# Side-chain changes in a minibinder against dihydropteroate synthase

A helix-borne tryptophan, next to a histidine and near a stretch of small nonpolar residues, was the most distinctive feature of the site on dihydropteroate synthase from Streptosporangiaceae. All structures and binding outcomes described here were computed, and none was tested by experiment.

Target sequence: MQPTLVAPGAPVDPSWTRADSPAEAARLVATGAVVVVELPSDLNPALAAAAVYRWHGTQIFITHHHDEVRQALDMTDSLAGRRPPALTRRGLA

Starting 65-residue minibinder: MKEKEFLKKLRKELKKFFPDEEQQLSFLKNFIKYLKETGEVEPKIIEIFEKEIEYLEKEIEKKKQ

Here is the predicted structure of the unmutated complex.
Amino acid sequence: MQPTLVAPGAPVDPSWTRADSPAEAARLVATGAVVVVELPSDLNPALAAAAVYRWHGTQIFITHHHDEVRQALDMTDSLAGRRPPALTRRGLA
Amino acid sequence: MKEKEFLKKLRKELKKFFPDEEQQLSFLKNFIKYLKETGEVEPKIIEIFEKEIEYLEKEIEKKKQ
């Protein structure tokens, strides 16, 4: 399932649950919520935050760096694979 | 996925998205810092990422000599 990128200031679906930290996002994703986060405006912090949020399952990303963030999200999904959300909670071993 | 296979995949993906090793290192350091702050990541995964950071630091240092 490919994550969604949203421009800052664009309308967001009211059913999306806003998270303000990676720990909050991870908790909300575990409950089954569709989580939206706003990334930092600077490129390098945005890429790192996107990867952390996506590692834990965040679905919606507010950013103006769409191409660059898409690449970081794709990298993170590739590293995590289709199985890692369950394995990540219990470890690789 | 075994640790060795995961590490090989990590290197492949980092090179794909960040062609400069200094950018790969900078990304990884920020990524692991924030990932540790969540408290939700298995220590084995953290160890793998830290090994790649050490690898990149050594490769960058070799190229400066």
């Amino acid at each position: 399932m490919q994550p969604t990128l949203v421009a800052p200031g664009a309308p967001v679906d009211p059913s999306w649950t806003r998270a303000d930290s990676p720990a909050e996002a991870a908790r909300l994703v575990a409950t089954g919520a569709v989580v939206v986060v706003e990334l930092p405006s600077d490129l390098n912090p945005a890429l790192a935050a996107a990867a952390v949020y996506r590692w834990h399952g965040t679905q919606i990303f507010i950013t103006h760096h769409h191409d660059e963030v898409r690449q970081a999200l794709d990298m993170t999904d590739s590293l995590a694979g289709r199985r890692p959300p369950a394995l990540t909670r219990r470890g690789l071993a | 996925m075994k640790e060795k296979e995961f590490l090989k995949k990590l290197r492949k993906e980092l090179k794909k998205f960040f062609p400069d090793e200094e950018q790969q290192l900078s990304f990884l350091k920020n990524f692991i810092k924030y990932l540790k702050e969540t408290g939700e990541v298995e220590p084995k995964i953290i160890e793998i990422f830290e090994k790649e950071i050490e690898y990149l630091e050594k490769e960058i240092e070799k190229k400066k000599q």

Initially, target W55 was contacted by binder F6 (helix 1), F31 and L35 (helix 2), and I45 and F49 (helix 3). Helix 1 also ran along target Q71, D74, M75, S78 and L79, while helix 2 extended from target L47 to P22 and H56. Each design was made from, and compared with, the best one so far, termed the baseline. All changes were in the binder.

1. L35Y+T38S was a large predicted gain for binding. In helix 2, Y35 kept the leucine's contact with target H56 but not with W55. S38 stayed against target P22 and formed a hydrogen bond to H56, where threonine had only packed. The backbone of binder E40 also bonded to H56. Satisfying this histidine's polar ring plausibly helped, although neither change was isolated. The pair was carried forward.

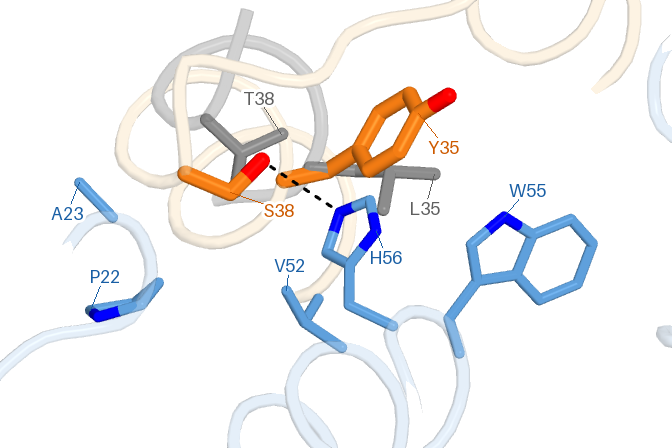
T38S and L35Y beside target P22, A23, V52, W55 and H56, with old side chains gray, new ones orange and target residues blue. Only one of the repeated predictions is pictured each time, with dashes for its possible hydrogen bonds; only those that persist from model to model count as bonds in the text.

2. The L10Y+F31V variant was predicted to bind far worse. L10 in helix 1 had rested on target L79, and F31 in helix 2 on target A51, V52 and W55. The variant could not be placed reliably, so its contacts offered no explanation. It was discarded.

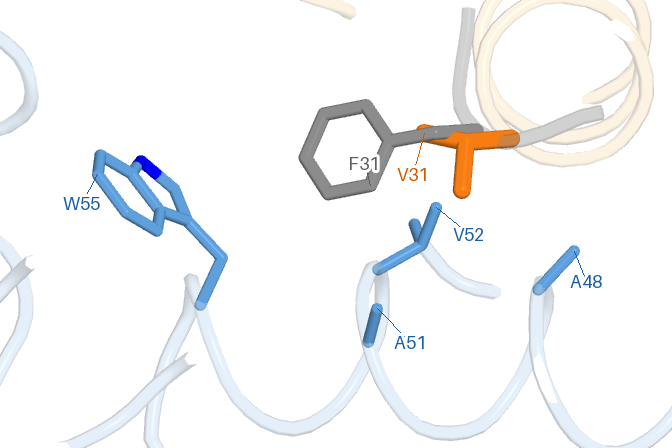
F31V with target A48, A51, V52 and W55.

3. Versus the baseline, E13F bound about equally well in the model. This helix 1 position lost its hydrogen bond to target S78, kept M75 and added A72. Nearby contacts shifted, with binder K16 bonding to target Q71 while binder K9 and L10 left target S78 and L79, respectively. Gains and losses may have canceled, and E13 was retained.

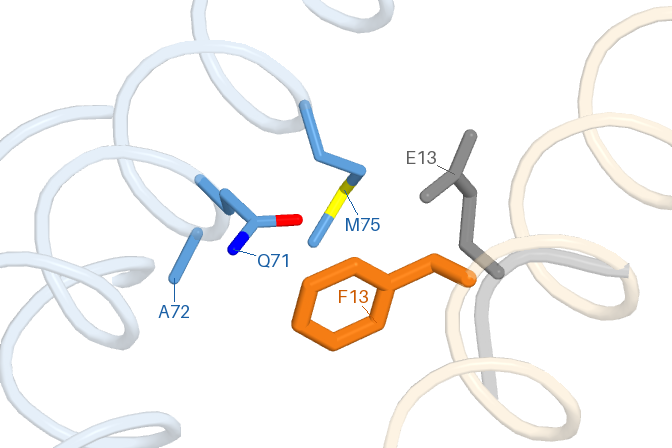
E13F with target Q71, A72 and M75, the old binder laid onto the new pose.

4. Modeling K9L+F17R suggested better binding. In helix 1, L9 gave up the lysine's contacts with target S78, including a hydrogen bond to its backbone, but remained on L79. R17 preserved the phenylalanine's packing against target Q71 and M75 and added a hydrogen bond to Q71. Arginine's long stem and polar tip may have suited this mixed surface, though the credit could not be divided. Both changes entered the baseline.

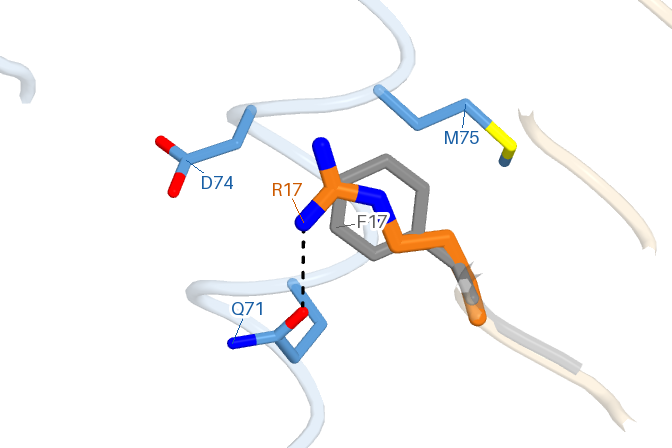
F17R with target Q71, D74 and M75.

5. Taken together, L14Y+S38G appeared to disfavor predicted binding strongly. Position 14 in helix 1 only grazed target M75 with either side chain. G38 lost the hydrogen bond to target H56 and most contact with P22, and binder Y35 and E40 also let go of H56. Disruption around the histidine was a likely contributor, and the pair was dropped.

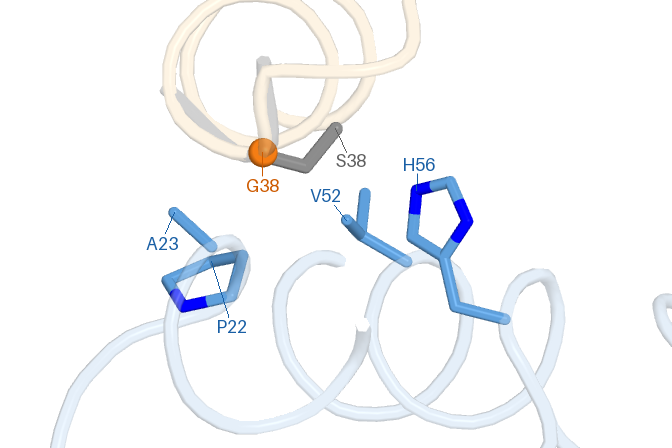
S38G with target P22, A23, V52 and H56.

6. The K2Y variant showed essentially unchanged computed binding. The lysine, in the N-terminal loop, had no persistent target contact, and the tyrosine merely brushed target R90, consistent with a peripheral position. K2 was kept.

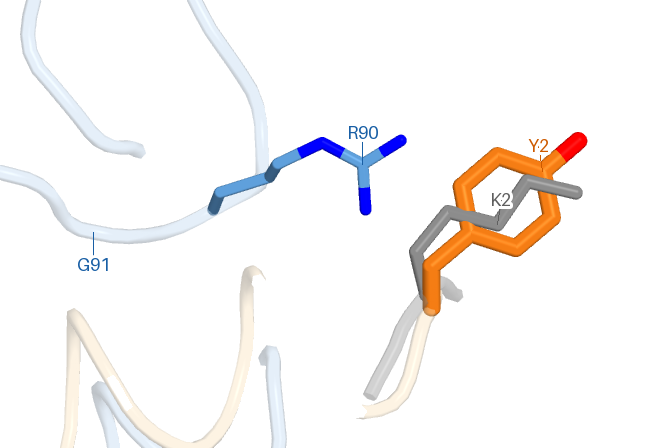
K2Y with target R90 and G91.

7. E3L+Y35F amounted to a large predicted loss. Position 3 in helix 1 had no steady target contact before or after. F35 packed more broadly than tyrosine, adding target V52 and W55 to H56, and binder R17 gained a salt bridge to target D74. However, binder F31 left target W55, and the E40 backbone lost its bond to target H56. Those losses may have outweighed the gains, and the baseline stood.

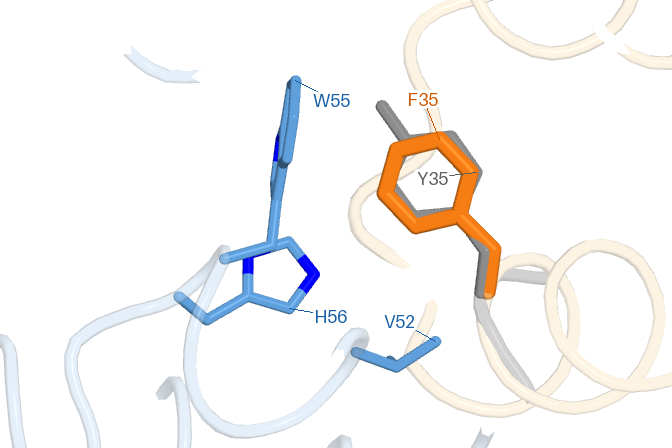
Y35F with target V52, W55 and H56.

8. The L10H+N30M variant was expected to bind much more weakly. H10 still met target L79, and M30 in helix 2 turned glancing contacts with target N44, P45 and A48 into packing. Binder R17 lost its hydrogen bond to target Q71. That loss, or setting a polar ring against leucine, could have been responsible. Neither change was kept.

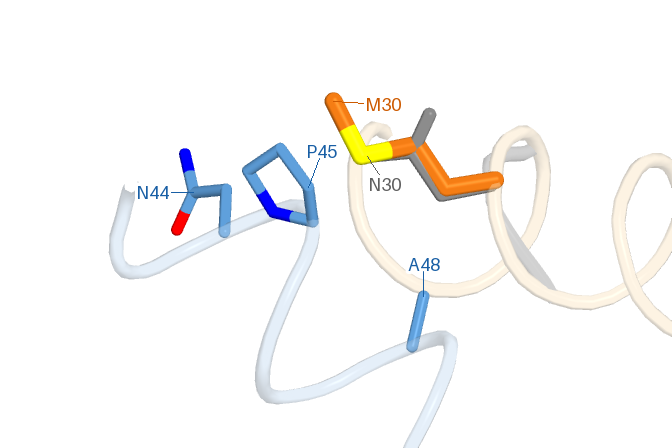
N30M with target N44, P45 and A48.

9. Relative to the baseline, E42D was predicted to bind about as well. The change shortened a loop side chain while preserving its charge, and neither residue steadily engaged the target. E42 remained.

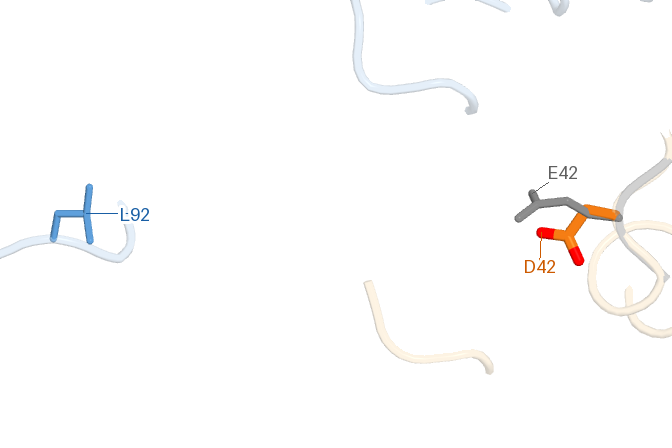
E42D with target L92.

10. Modeling F18I pointed to better binding. The phenylalanine, in the loop after helix 1, had packed against target L47 and M75, which isoleucine scarcely reached. Elsewhere, binder R17 gained a salt bridge to target D74 and binder Q23 a hydrogen bond to target N44, while F31 lost target W55. The smaller residue may have let the helices settle toward these polar partners. F18I joined the baseline.

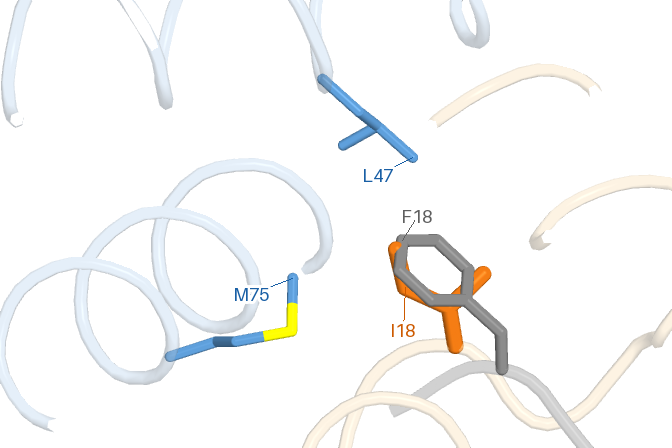
F18I with target L47 and M75.

11. As a pair, F31Q+S38N appeared strongly unfavorable in the model. Q31 retained target A51 and V52 and added A48, but placed an amide on a nonpolar patch. N38 stayed on target P22 and made a backbone-to-backbone hydrogen bond with A23, losing the bond to H56. Either change could have been costly, and both were rejected.

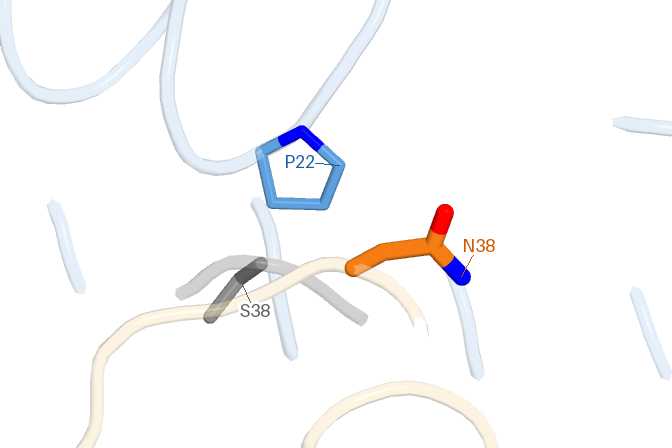
S38N with target P22, the old binder laid onto the new pose.

12. The E13I+E40T variant showed far poorer predicted binding. In the loop, T40 preserved both the packing and the backbone bond to target H56. I13 kept target M75 but exchanged S78 for L79, while binder L14 lost target M75 and R17 lost its salt bridge to target D74. The contacts thus implicated helix 1, without isolating a cause. The baseline was unchanged.

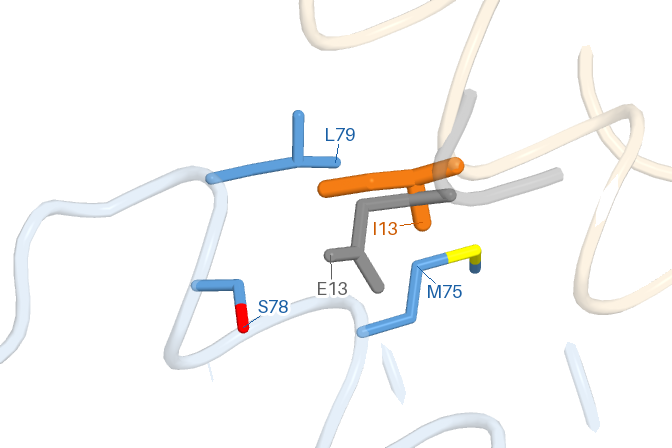
E13I with target M75, S78 and L79.

13. M1L+E37D was a computed loss for binding. At the N-terminus, L1 lacked the methionine's faint contacts with target G91 and L92. In helix 2, D37 still skimmed target A23 but no longer P22. The bond from the binder's E40 backbone to target H56 also disappeared, which may have mattered more than these marginal contacts. The pair was set aside.

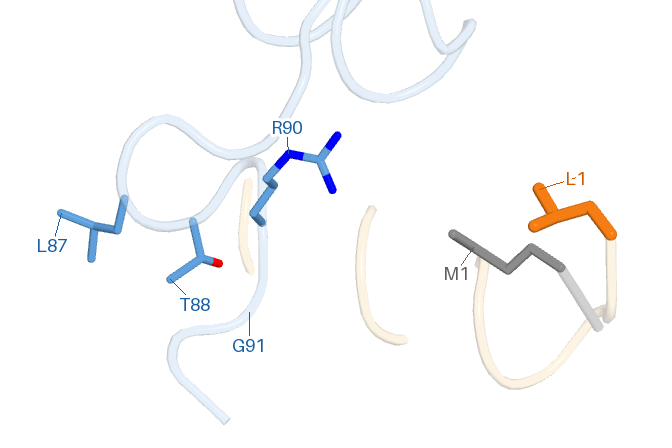
M1L with target L87, T88, R90 and G91.

14. The S38Y variant was predicted to bind far worse. Tyrosine lay against target S21 and P22 and bonded through its backbone to that of A23, but the hydrogen bond to H56 was gone. This single change supported the inference that position 38 needed a small hydroxyl-bearing side chain able to reach the histidine. S38 stayed.

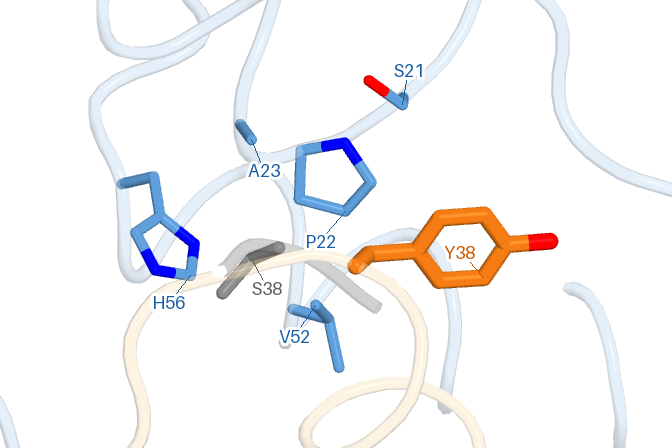
S38Y with target S21, P22, A23, V52 and H56.

15. Against the baseline, E13L bound worse in the model. Leucine kept target M75 and traded S78 for L79, with no other contacts altered. Glutamate may have better suited the serine's polar surroundings, although the tolerance of phenylalanine on an earlier baseline argued against a strict need for charge. The change was not adopted.

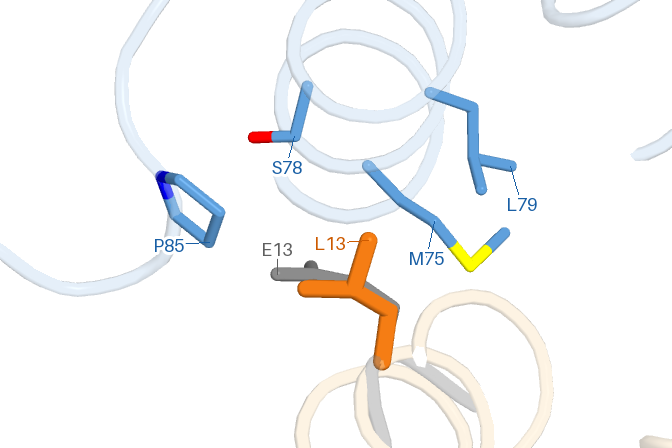
E13L with target M75, S78, L79 and P85.

16. Modeling F6M+L10W indicated much poorer binding. In helix 1, F6 had spanned target W55 and L79, with L10 also on L79. No dependable bound arrangement emerged, so crowding by the larger W10 remained a conjecture. The design was discarded.

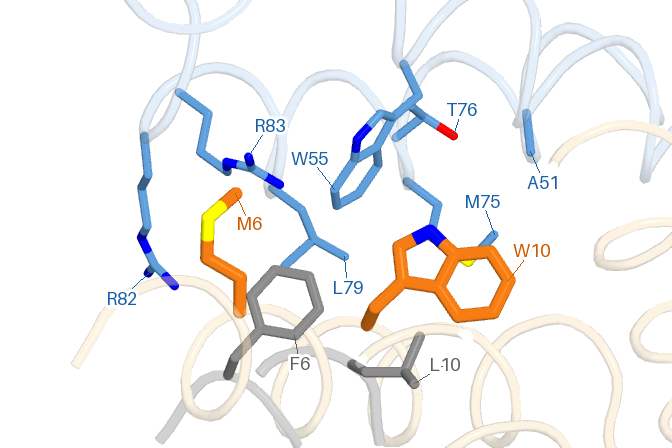
F6M and L10W with target A51, W55, M75, T76, L79, R82 and R83.

17. In combination, Q23M+E37L appeared neutral for predicted binding. In helix 2, M23 replaced a hydrogen bond to target N44 with packing on L43, while position 37 remained at the fringe of target P22 and A23. Binder L9 also reached target P85. Nonpolar contact may have offset the lost bond, and the baseline was retained.

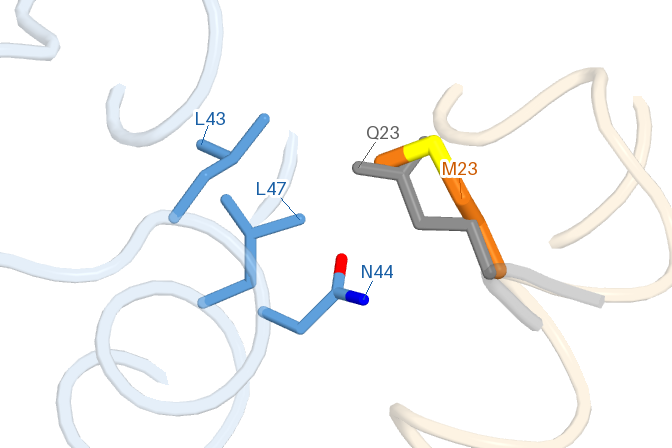
Q23M with target L43, N44 and L47.

18. The F6I+Y35F variant showed poorer modeled binding. I6 lost the phenylalanine's hold on target W55 and L79, whereas F35 packed against target V52, W55 and H56, which tyrosine touched only lightly in this baseline. As in design 7, closer packing at position 35 came without a net benefit, though Y35F was never examined alone. Neither change was carried forward.

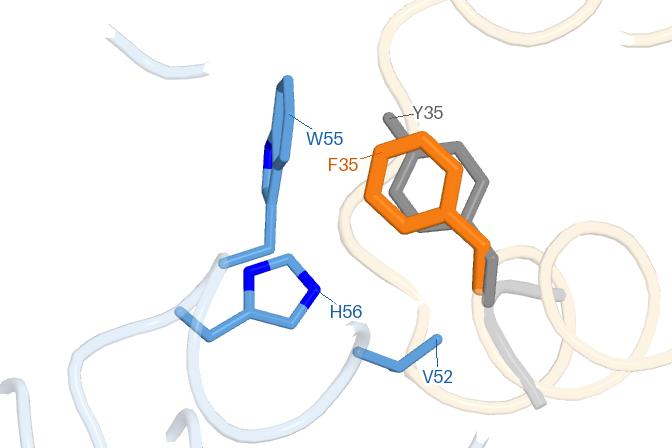
Y35F with target V52, W55 and H56.

19. E13I+N30Y was a large loss for predicted binding. I13 retained target M75 but not S78, and Y30 settled on target P45 in place of the asparagine's light contacts. Binder L14 and R17 both left target M75, and the salt bridge to target D74 broke. The resemblance to design 12 suggested that the β-branched isoleucine unsettled helix 1, although N30Y could have contributed. The baseline was kept.

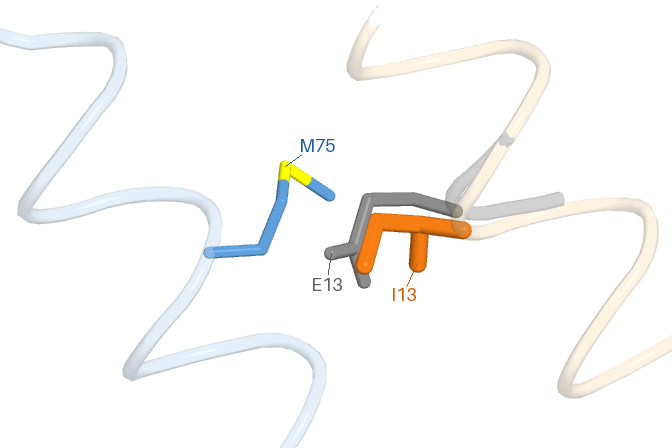
E13I with target M75, the old binder laid onto the new pose.

The best overall was design 10, which carried K9L+F17R+F18I+L35Y+T38S. It was predicted to bind far better than the starting minibinder, with a confidently modeled interface.

Final sequence: MKEKEFLKLLRKELKKRIPDEEQQLSFLKNFIKYYKESGEVEPKIIEIFEKEIEYLEKEIEKKKQ

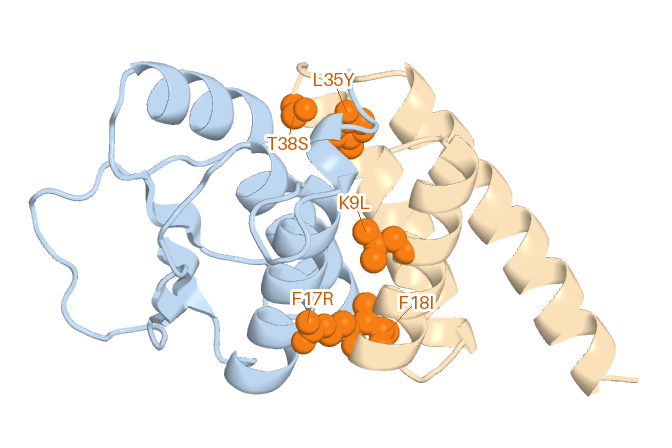
The final complex, with the target pale blue, the binder pale orange and side chains that differ from the start as orange spheres.

Overall, the predictions favored a nonpolar center with polar contacts at its edges. Aromatic binder F27, F31 and Y34 covered the target surface from L47 to V52, F6 and I45 met target W55, and F6, L9 and L10 gathered on target L79. At one edge, the favored arrangement had binder S38 and the E40 backbone hydrogen-bonded to target H56, with tyrosine at position 35. At the other, it had binder R17 paired with target Q71 and D74, isoleucine rather than phenylalanine at 18, and glutamate at 13 against target M75 and S78. Binder positions 2, 23 and 42 tolerated the changes tried.

The predictions most directly disfavored tyrosine at 38 and leucine at 13. Paired changes also cautioned against glycine or asparagine at 38, isoleucine at 13, rings at 10, phenylalanine at 35, and removing the aromatic residues at 6 or 31. Extra packing was generally a poor trade when it came with the loss of a bond to target H56, Q71 or D74.